# Reviewing a minibinder against sigma-70

A phenylalanine stands out from one helix of this site, an aromatic ring among aliphatic side chains, lysines and glutamines. The target is RNA polymerase subunit sigma-70 from Oscillospiraceae, possibly a single domain of it.

Target sequence: MSYNIVTKEELSQLSCLNKEIKGISERIAGLKYKIKTLKYNFTKKECEEMEKEIENLVDFLFIRQKKCIDEQKKLETFIEKIPYPDLRNIFALRYINGLCWQQVAFSIGEYDESYVRKKHNAYLKKLSLK

Starting binder sequence: MRRAVARRLRALKAEYQALRREYPSNRRIVSYLDIMIRLIESFIDELEAEELSVSRAERYFRLMRRALNQIIAAFD

In silico complex, binder last:
């Protein structure tokens, strides 16, 4: 059985993908508002280009959604395979719950975020040395 | 044809709403499901106002049906 090894950057990117989906949906809504409400401010050609962009953004949204879901399952599988319960909790709080490092530390009874960050980084470094 | 697609979109919206109610503790997924529900609502409104073509609405239905199935599979 092969487990995916994720880097710190990949873990951070997974935690940010949901914001991208929201951003795409807001761009779609903005273009729809222009076409429907501000129609007379734009030429027919400009409105047709905006409708084409909406179609492209809808396609793009679902491409990113599939990637986001695939990365979320990969992340959850990675966390499940961490052999240390305290470290599993640290990774889940950071990457599933989306807490900042200070919030993660407080959630586990630590006042020093550097402690949890050092444990997190040490584990990832251990995996990369294999 | 337009009414049939609108009915299918409304049924799909209800499925997204039901899933939203099943997993309230996962804030990221709930936030995503709210985005999808609003998107379906806009497609239904536009379809019934004849501002969205039937063929585009059917395409969006298929995309959103597939997306819902992916989400459901992710929670199993």
């Amino acid at each position: 059985m092969s487990y995916n090894i994720v880097t710190k950057e990949e873990l951070s990117q997974l935690s940010c993908l949901n914001k991208e989906i929201k951003g795409i949906s807001e761009r779609i809504a903005g273009l729809k508002y222009k076409i429907k409400t501000l129609k007379y401010n734009f030429t027919k050609k400009e409105c047709e280009e905006m409708e084409k962009e909406i179609e492209n953004l809808v396609d793009f949204l679902f491409i990113r959604q599939k990637k986001c879901i695939d990365e979320q399952k990969k992340l959850e599988t990675f966390i499940e395979k961490i052999p240390y319960p305290d470290l599993r909790n640290i990774f889940a709080l950071r990457y599933i719950n989306g807490l900042c490092w200070q919030q993660v530390a407080f959630s586990i009874g630590e006042y020093d975020e550097s402690y949890v960050r050092k444990k997190h980084n040490a584990y990832l470094k251990k995996l990369s040395l294999k | 044809m337009r009414r049939a697609v609108a009915r299918r979109l409304r049924a799909l919206k209800a499925e997204y709403q039901a899933l939203r109610r099943e997993y309230p503790s996962n804030r990221r997924i709930v936030s995503y499901l709210d985005i999808m529900i609003r998107l379906i609502e806009s497609f239904i409104d536009e379809l019934e106002a004849e501002e969205l073509s039937v063929s585009r609405a059917e395409r969006y239905f298929r995309l959103m049906r597939r997306a819902l199935n992916q989400i459901i599979a992710a929670f199993d």

The 76-residue binder meets the target with its second and third helices, gathering Met36, Leu39, Leu63, Met64 and Ala67 around that ring, target Phe62. All structures and mutation effects here come from computational prediction, and none is measured. Each variant is compared with the template, the best design up to that point.

## Gln70Ile

Gln70Ile brings a large predicted loss. In the template, this helix 3 glutamine lies against target Lys66. The variant cannot be docked with confidence, so its contacts offer no explanation, though a branched, nonpolar side chain may be a poor neighbour for the lysine.

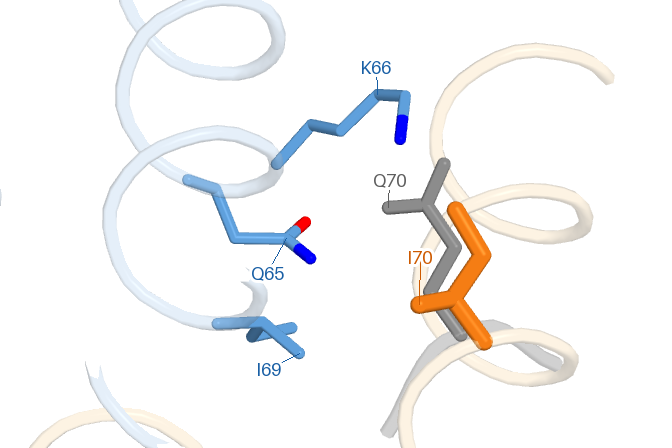
Gln70Ile, overlaid on the template's pose near target Gln65, Lys66 and Ile69, with the old side chain gray, the new one orange and target residues blue. The close-ups each come from a single predicted structure, whose polar contacts are dashed; the text counts only contacts that most of the models share.

## Arg28Ser

With Arg28Ser, the modelled interaction gets stronger. The helix 2 arginine rests against target Ser15, whereas serine only brushes target Leu14, Asn18, Gln72 and Ile96. Nearby, binder Tyr32 gains target Leu61, and binder Ile35 shifts from target Lys22 to Ser25. Removing a long, charged side chain probably lets the helix settle better. Ser28 joins the template.

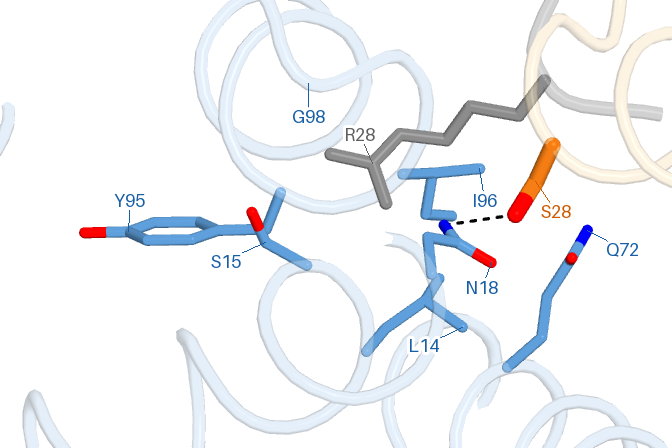
Arg28Ser beside target Leu14, Ser15, Asn18, Gln72 and Ile96.

## Arg59Ile, Leu63Arg and Phe75Tyr

Predicted affinity is lower with Arg59Ile, Leu63Arg and Phe75Tyr, all on helix 3. Ile59 gives up the salt bridge to target Asp59, which binder Arg63 takes over while still touching target Phe62. Binder Tyr75 adds a hydrogen bond to target Gln72 but loses the phenylalanine's contact with Ile69. Trading nonpolar contacts for polar ones may be the cost, but no mutation is isolated.

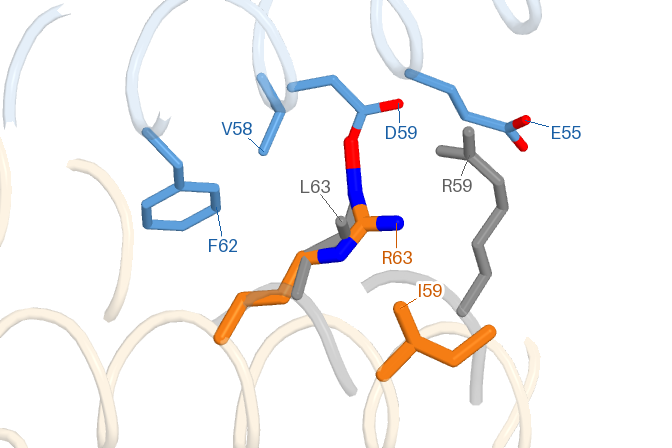
Leu63Arg and Arg59Ile facing target Glu55, Val58, Asp59 and Phe62.

## Met64His

Met64His scores below the template. Both helix 3 side chains touch target Phe62, and small gains and losses occur elsewhere, so the contacts do not settle the cause. A rigid, polar imidazole may fit the ring less well than flexible methionine.

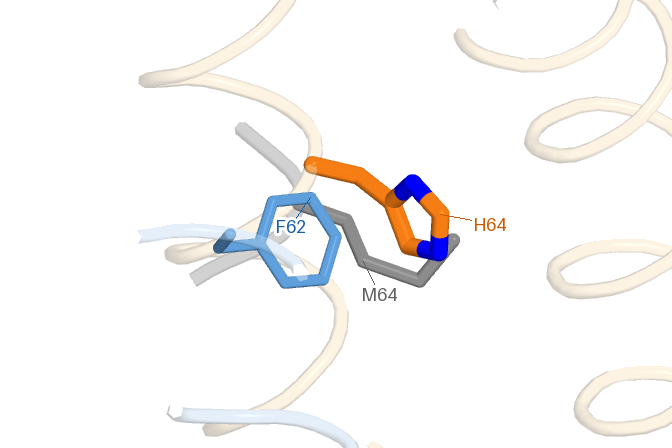
Met64His next to target Phe62.

## Ala67Ile

The modelled interaction gets much weaker with Ala67Ile. Isoleucine keeps alanine's contact with target Phe62, but earlier in helix 3, binder Arg59 loses its salt bridge to target Asp59 and binder Arg56 changes partners. In this template, the added bulk seems to displace the helix.

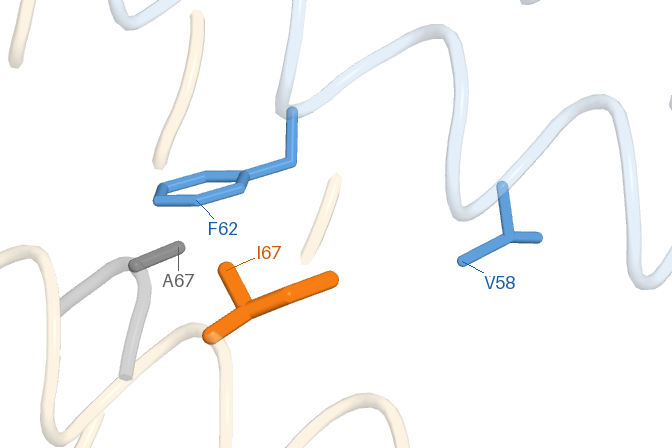
Ala67Ile with target Val58 and Phe62.

## Ser28Asp, Glu46Gln and Ile71Phe

Together, Ser28Asp, Glu46Gln and Ile71Phe score far below the template. They put a charge near target Leu14 and Ile96, neutralise the salt-bridge partner of target Lys32, and enlarge a side chain that grazes target Gln65 and Ile69. No reliable complex emerges, so the responsible mutation is unknown.

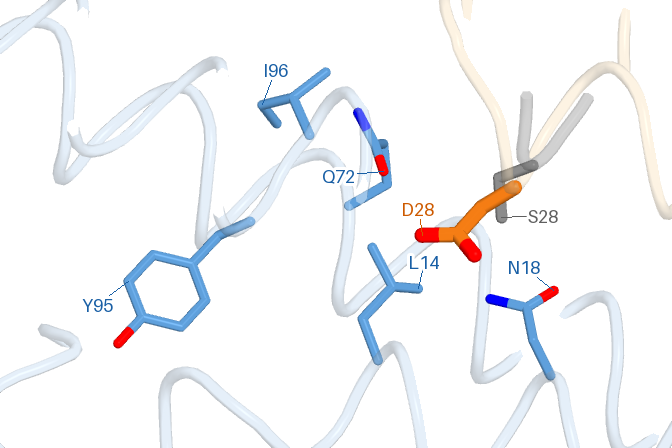
Ser28Asp among target Leu14, Asn18, Gln72, Tyr95 and Ile96.

## Asn26Trp

Predicted affinity is far lower with Asn26Trp. The asparagine, in the loop before helix 2, makes only slight contact with target Gln72. With tryptophan the binder's placement becomes uncertain; the indole may be too large here, or may disturb the loop.

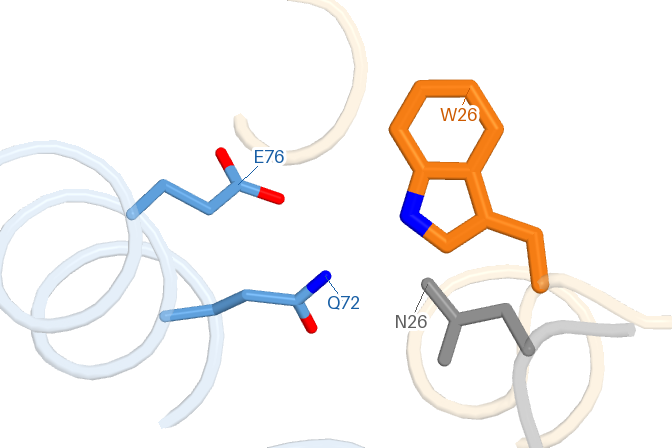
Asn26Trp, overlaid on the template's pose near target Gln72 and Glu76.

## Ser42Glu, Met64Leu and Ala67Val

Combining Ser42Glu, Met64Leu and Ala67Val gives a large predicted loss. Binder Glu42 turns a hydrogen bond with target Lys32 into a salt bridge. Binder Val67 still touches target Phe62, but Leu64 drops methionine's contact with it. Poorer packing around the ring plausibly outweighs the new ion pair, though the effects cannot be separated.

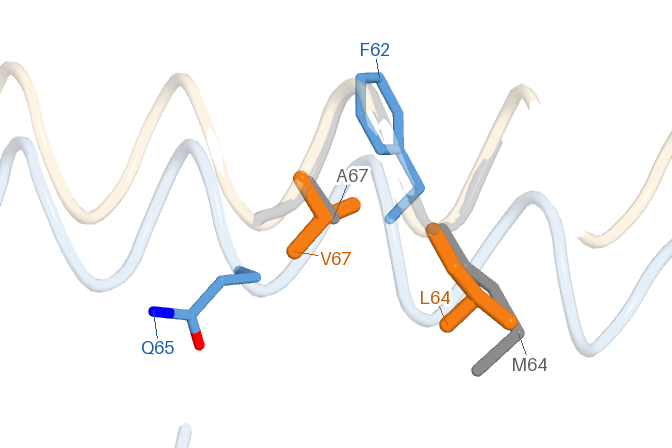
Ala67Val and Met64Leu beside target Phe62 and Gln65.

## Tyr32Gln

Tyr32Gln produces a predicted gain. The helix 2 tyrosine lies against target Ile21, Leu61 and Gln65; glutamine instead hydrogen-bonds to target Asn18 and touches Cys68. Binder Ser28 also gains a hydrogen bond to target Gln72, and binder Arg27 a salt bridge to target Glu76. A slimmer polar side chain appears to suit this amide-rich patch better than a ring. Gln32 is carried forward.

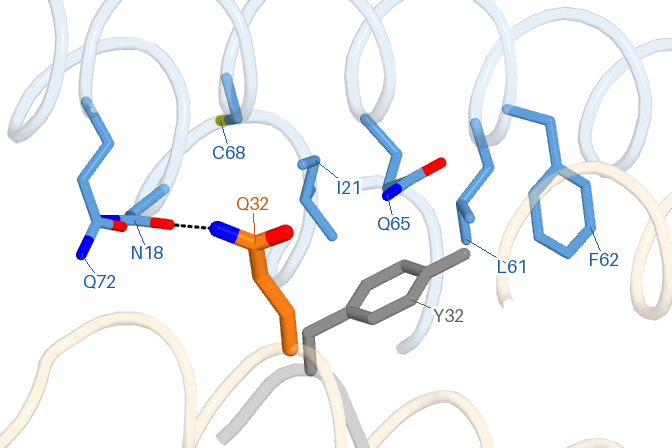
Tyr32Gln among target Asn18, Ile21, Leu61, Gln65, Cys68 and Gln72.

## Ala67Val

On its own, Ala67Val scores below the template. Valine touches target Phe62 as alanine does, but binder Ile35 loses target Ile21 and Lys22, and binder Tyr60 loses target Glu55. Here too, extra bulk seems to shift the binder without earning a new partner.

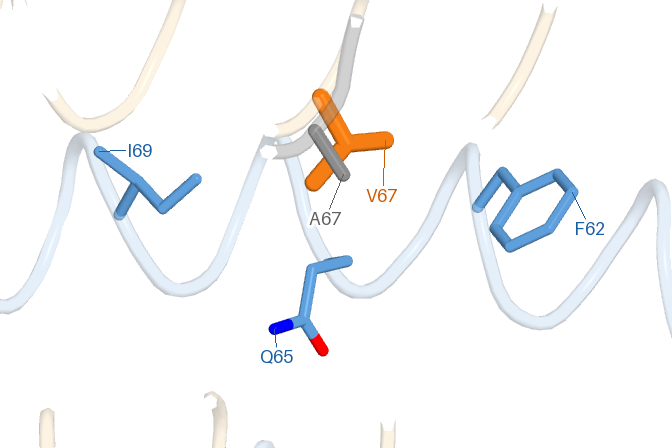
Ala67Val near target Phe62, Gln65 and Ile69.

## Ala74Ile

Ala74Ile leaves predicted affinity about the same. Near the end of helix 3, alanine hardly reaches target Ile69 and Lys73, while isoleucine sits against both and Gln72. However, the bonds from binder Arg27 to target Glu76 and from binder Ser28 to target Gln72 disappear, perhaps cancelling the benefit. The template keeps alanine.

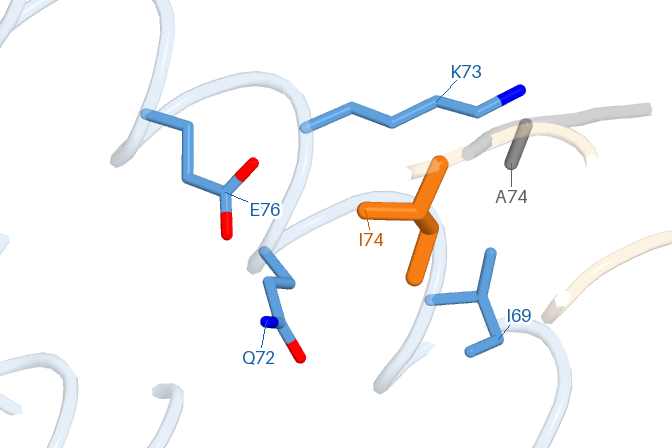
Ala74Ile facing target Ile69, Gln72, Lys73 and Glu76.

## Ser31Leu, Ala67Ile and Ala74Ile

The modelled interaction gets stronger with Ser31Leu, Ala67Ile and Ala74Ile together. On helix 2, Leu31 covers target Asn18 and Ile21, where serine only skims Asn18. On helix 3, Ile67 reaches target Gln65 as well as Phe62, and Ile74 spans target Ile69, Gln72, Lys73 and Glu76. Binder Asn26 now hydrogen-bonds to target Glu76, and the backbone of binder Arg27 to target Asn97.

Alone, Ala74Ile is neutral and Ala67Ile is a large predicted loss in the earlier Tyr32 template. The larger side chains may need each other, or Gln32, to fit. Leu31 is never tested alone, so the credit belongs to the set, and all three enter the template.

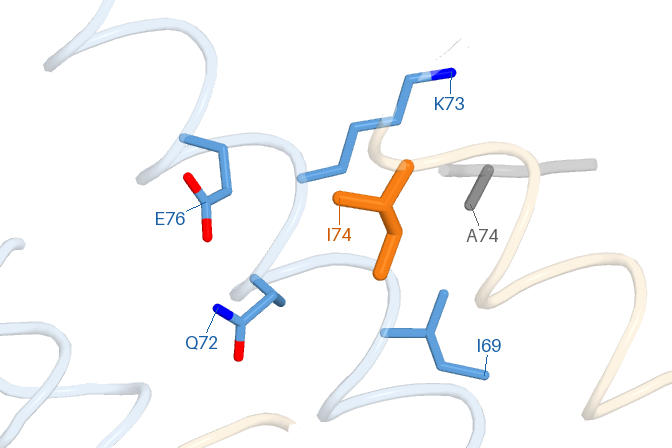
Ala74Ile in the combined variant, with target Ile69, Gln72, Lys73 and Glu76.

## Gln32Lys

Gln32Lys scores level with the template and is not adopted. Binder Gln32 by now hydrogen-bonds to target Asn18, Gln65 and Gln72. Lysine loses Asn18, but keeps the Gln72 bond, makes a backbone hydrogen bond with Gln65, and lays its chain along target Cys68 and Ile69. A flexible side chain with a polar tip seems sufficient.

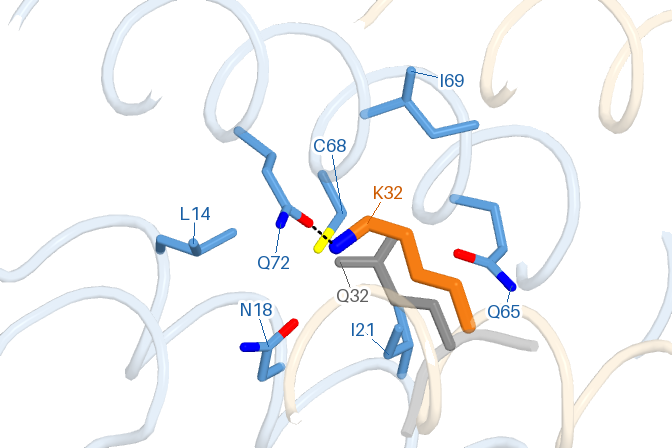
Gln32Lys among target Asn18, Gln65, Cys68, Ile69 and Gln72.

## Ile35Leu, Glu46Asp and Ile74Glu

A large predicted loss follows Ile35Leu, Glu46Asp and Ile74Glu. Binder Ile35 fits against target Ile21, Lys22, Ser25 and Leu61, whereas leucine makes only glancing contacts. Binder Asp46 keeps the salt bridge to target Lys32 and adds one to Lys36. Binder Glu74 gives up isoleucine's broad packing and brings a negative charge close to target Asp70. Lost packing and repulsion are the likely costs, in unknown proportion.

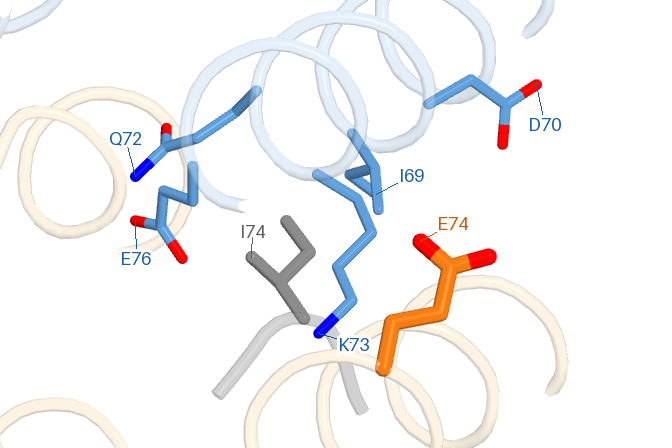
Ile74Glu near target Ile69, Asp70, Gln72, Lys73 and Glu76.

## Glu46Val

Predicted affinity is essentially unchanged by Glu46Val. Valine, late in helix 2, loses the salt bridge to target Lys32 and scarcely touches it, while binder Phe43 gains target Phe62. The ion pair probably contributes little, as is common at an interface's edge. Glu46 stays.

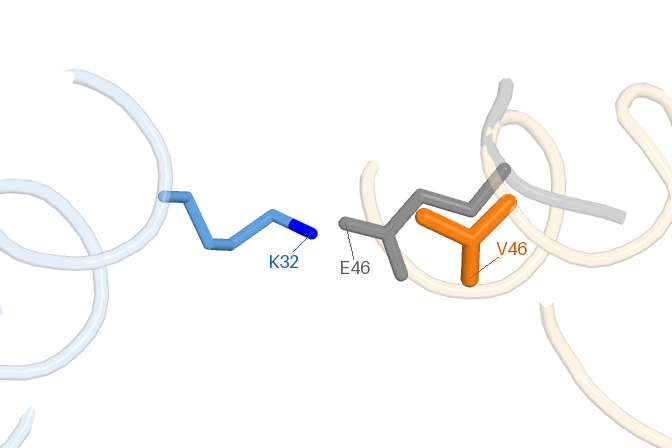
Glu46Val opposite target Lys32.

## Arg59Lys, Ile74Arg and Phe75Met

With Arg59Lys, Ile74Arg and Phe75Met, the modelled interaction gets much weaker. Binder Lys59 preserves the salt bridge to target Asp59. Binder Arg74 pairs with target Glu76 but sits near the like charge of Lys73, and binder Met75 loses phenylalanine's contact with Glu76. Hydrogen bonds from binder residues 26 to 28 also vanish. This points to the end of helix 3, without singling out a mutation.

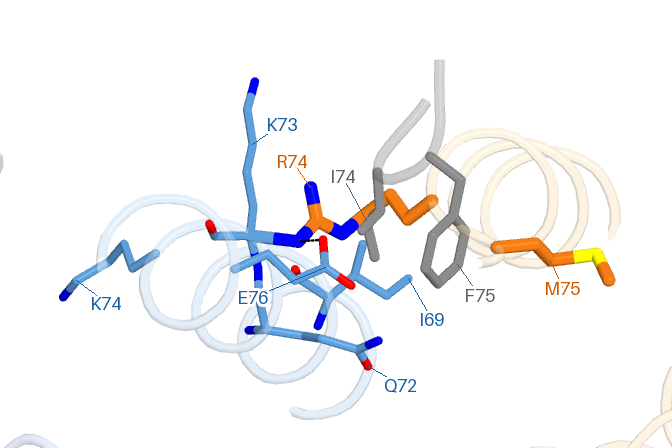
Ile74Arg and Phe75Met beside target Ile69, Gln72, Lys73, Lys74 and Glu76.

## Phe43Met, Arg56Tyr and Arg66Lys

Phe43Met, Arg56Tyr and Arg66Lys give no clear predicted gain or loss. Binder Met43 loosens the contact with target Val58, and binder Tyr56 stays against target Glu55 without arginine's salt bridge. Binder Lys66 avoids arginine's close approach to the like-charged target Lys66. These effects may be small or may offset one another, and the template stands.

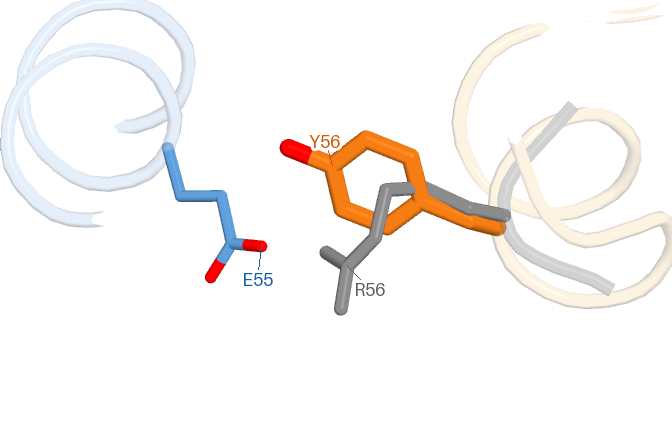
Arg56Tyr alongside target Glu55.

## Glu46Trp

Glu46Trp scores about the same as the template and is set aside. Tryptophan exchanges the salt bridge for packing against target Ile28, Lys32 and Ile54. Target Lys32 loses its hydrogen bond to binder Ser42 but pairs with binder Glu51. As with valine, the position appears tolerant.

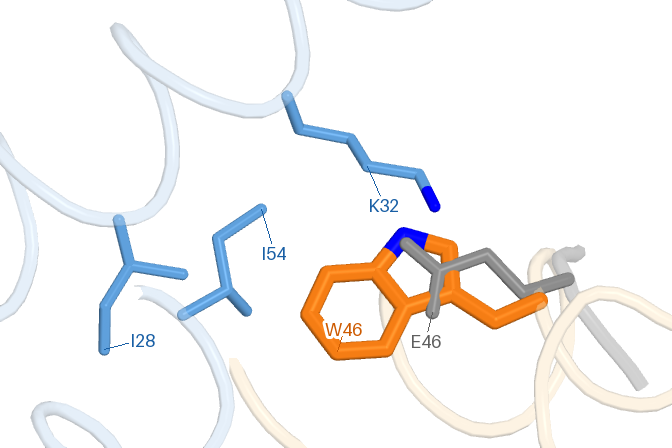
Glu46Trp with target Ile28, Lys32 and Ile54.

## The best design

The best design carries Arg28Ser, Ser31Leu, Tyr32Gln, Ala67Ile and Ala74Ile. Its predicted affinity is far higher than that of the starting binder, and its interface is modelled with confidence.

Final binder sequence: MRRAVARRLRALKAEYQALRREYPSNRSIVLQLDIMIRLIESFIDELEAEELSVSRAERYFRLMRRILNQIIAIFD

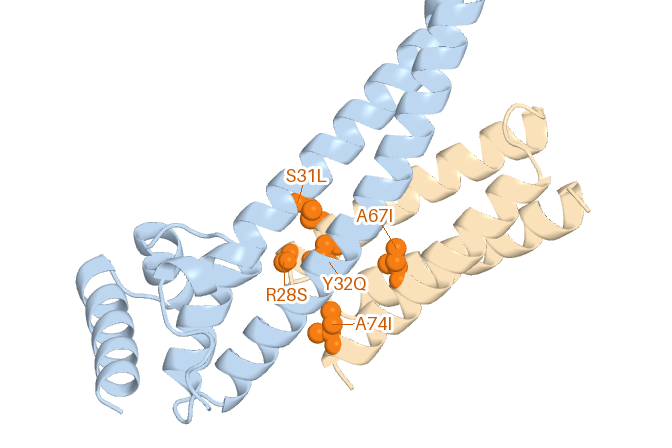
The final complex, with the target pale blue, the binder pale orange and the side chains that differ from the start as orange spheres.

## What this target wants

The predictions favor a largely nonpolar collar around target Phe62, formed by binder Leu39, Tyr60, Leu63, Met64 and Ile67. Methionine is the best residue tried at 64, and enlarging 67 succeeds only in combination. Aliphatic side chains also suit binder positions 31 and 35, over target Ile21, and 74, over target Ile69.

Around target Asn18, Gln65, Gln72 and Ile96, the predictions favor compact or flexible hydrogen-bonding residues: serine at binder position 28, and glutamine or lysine at 32. Position 46 can do without its salt bridge. Binder Arg59 is worth keeping opposite target Asp59, although its role is never isolated.

The predictions argue against tryptophan at binder position 26, isoleucine at 70 and histidine at 64. More tentatively, since the evidence comes from combined mutations, they disfavor either charge at 74, where target Asp70 and Lys73 both lie close.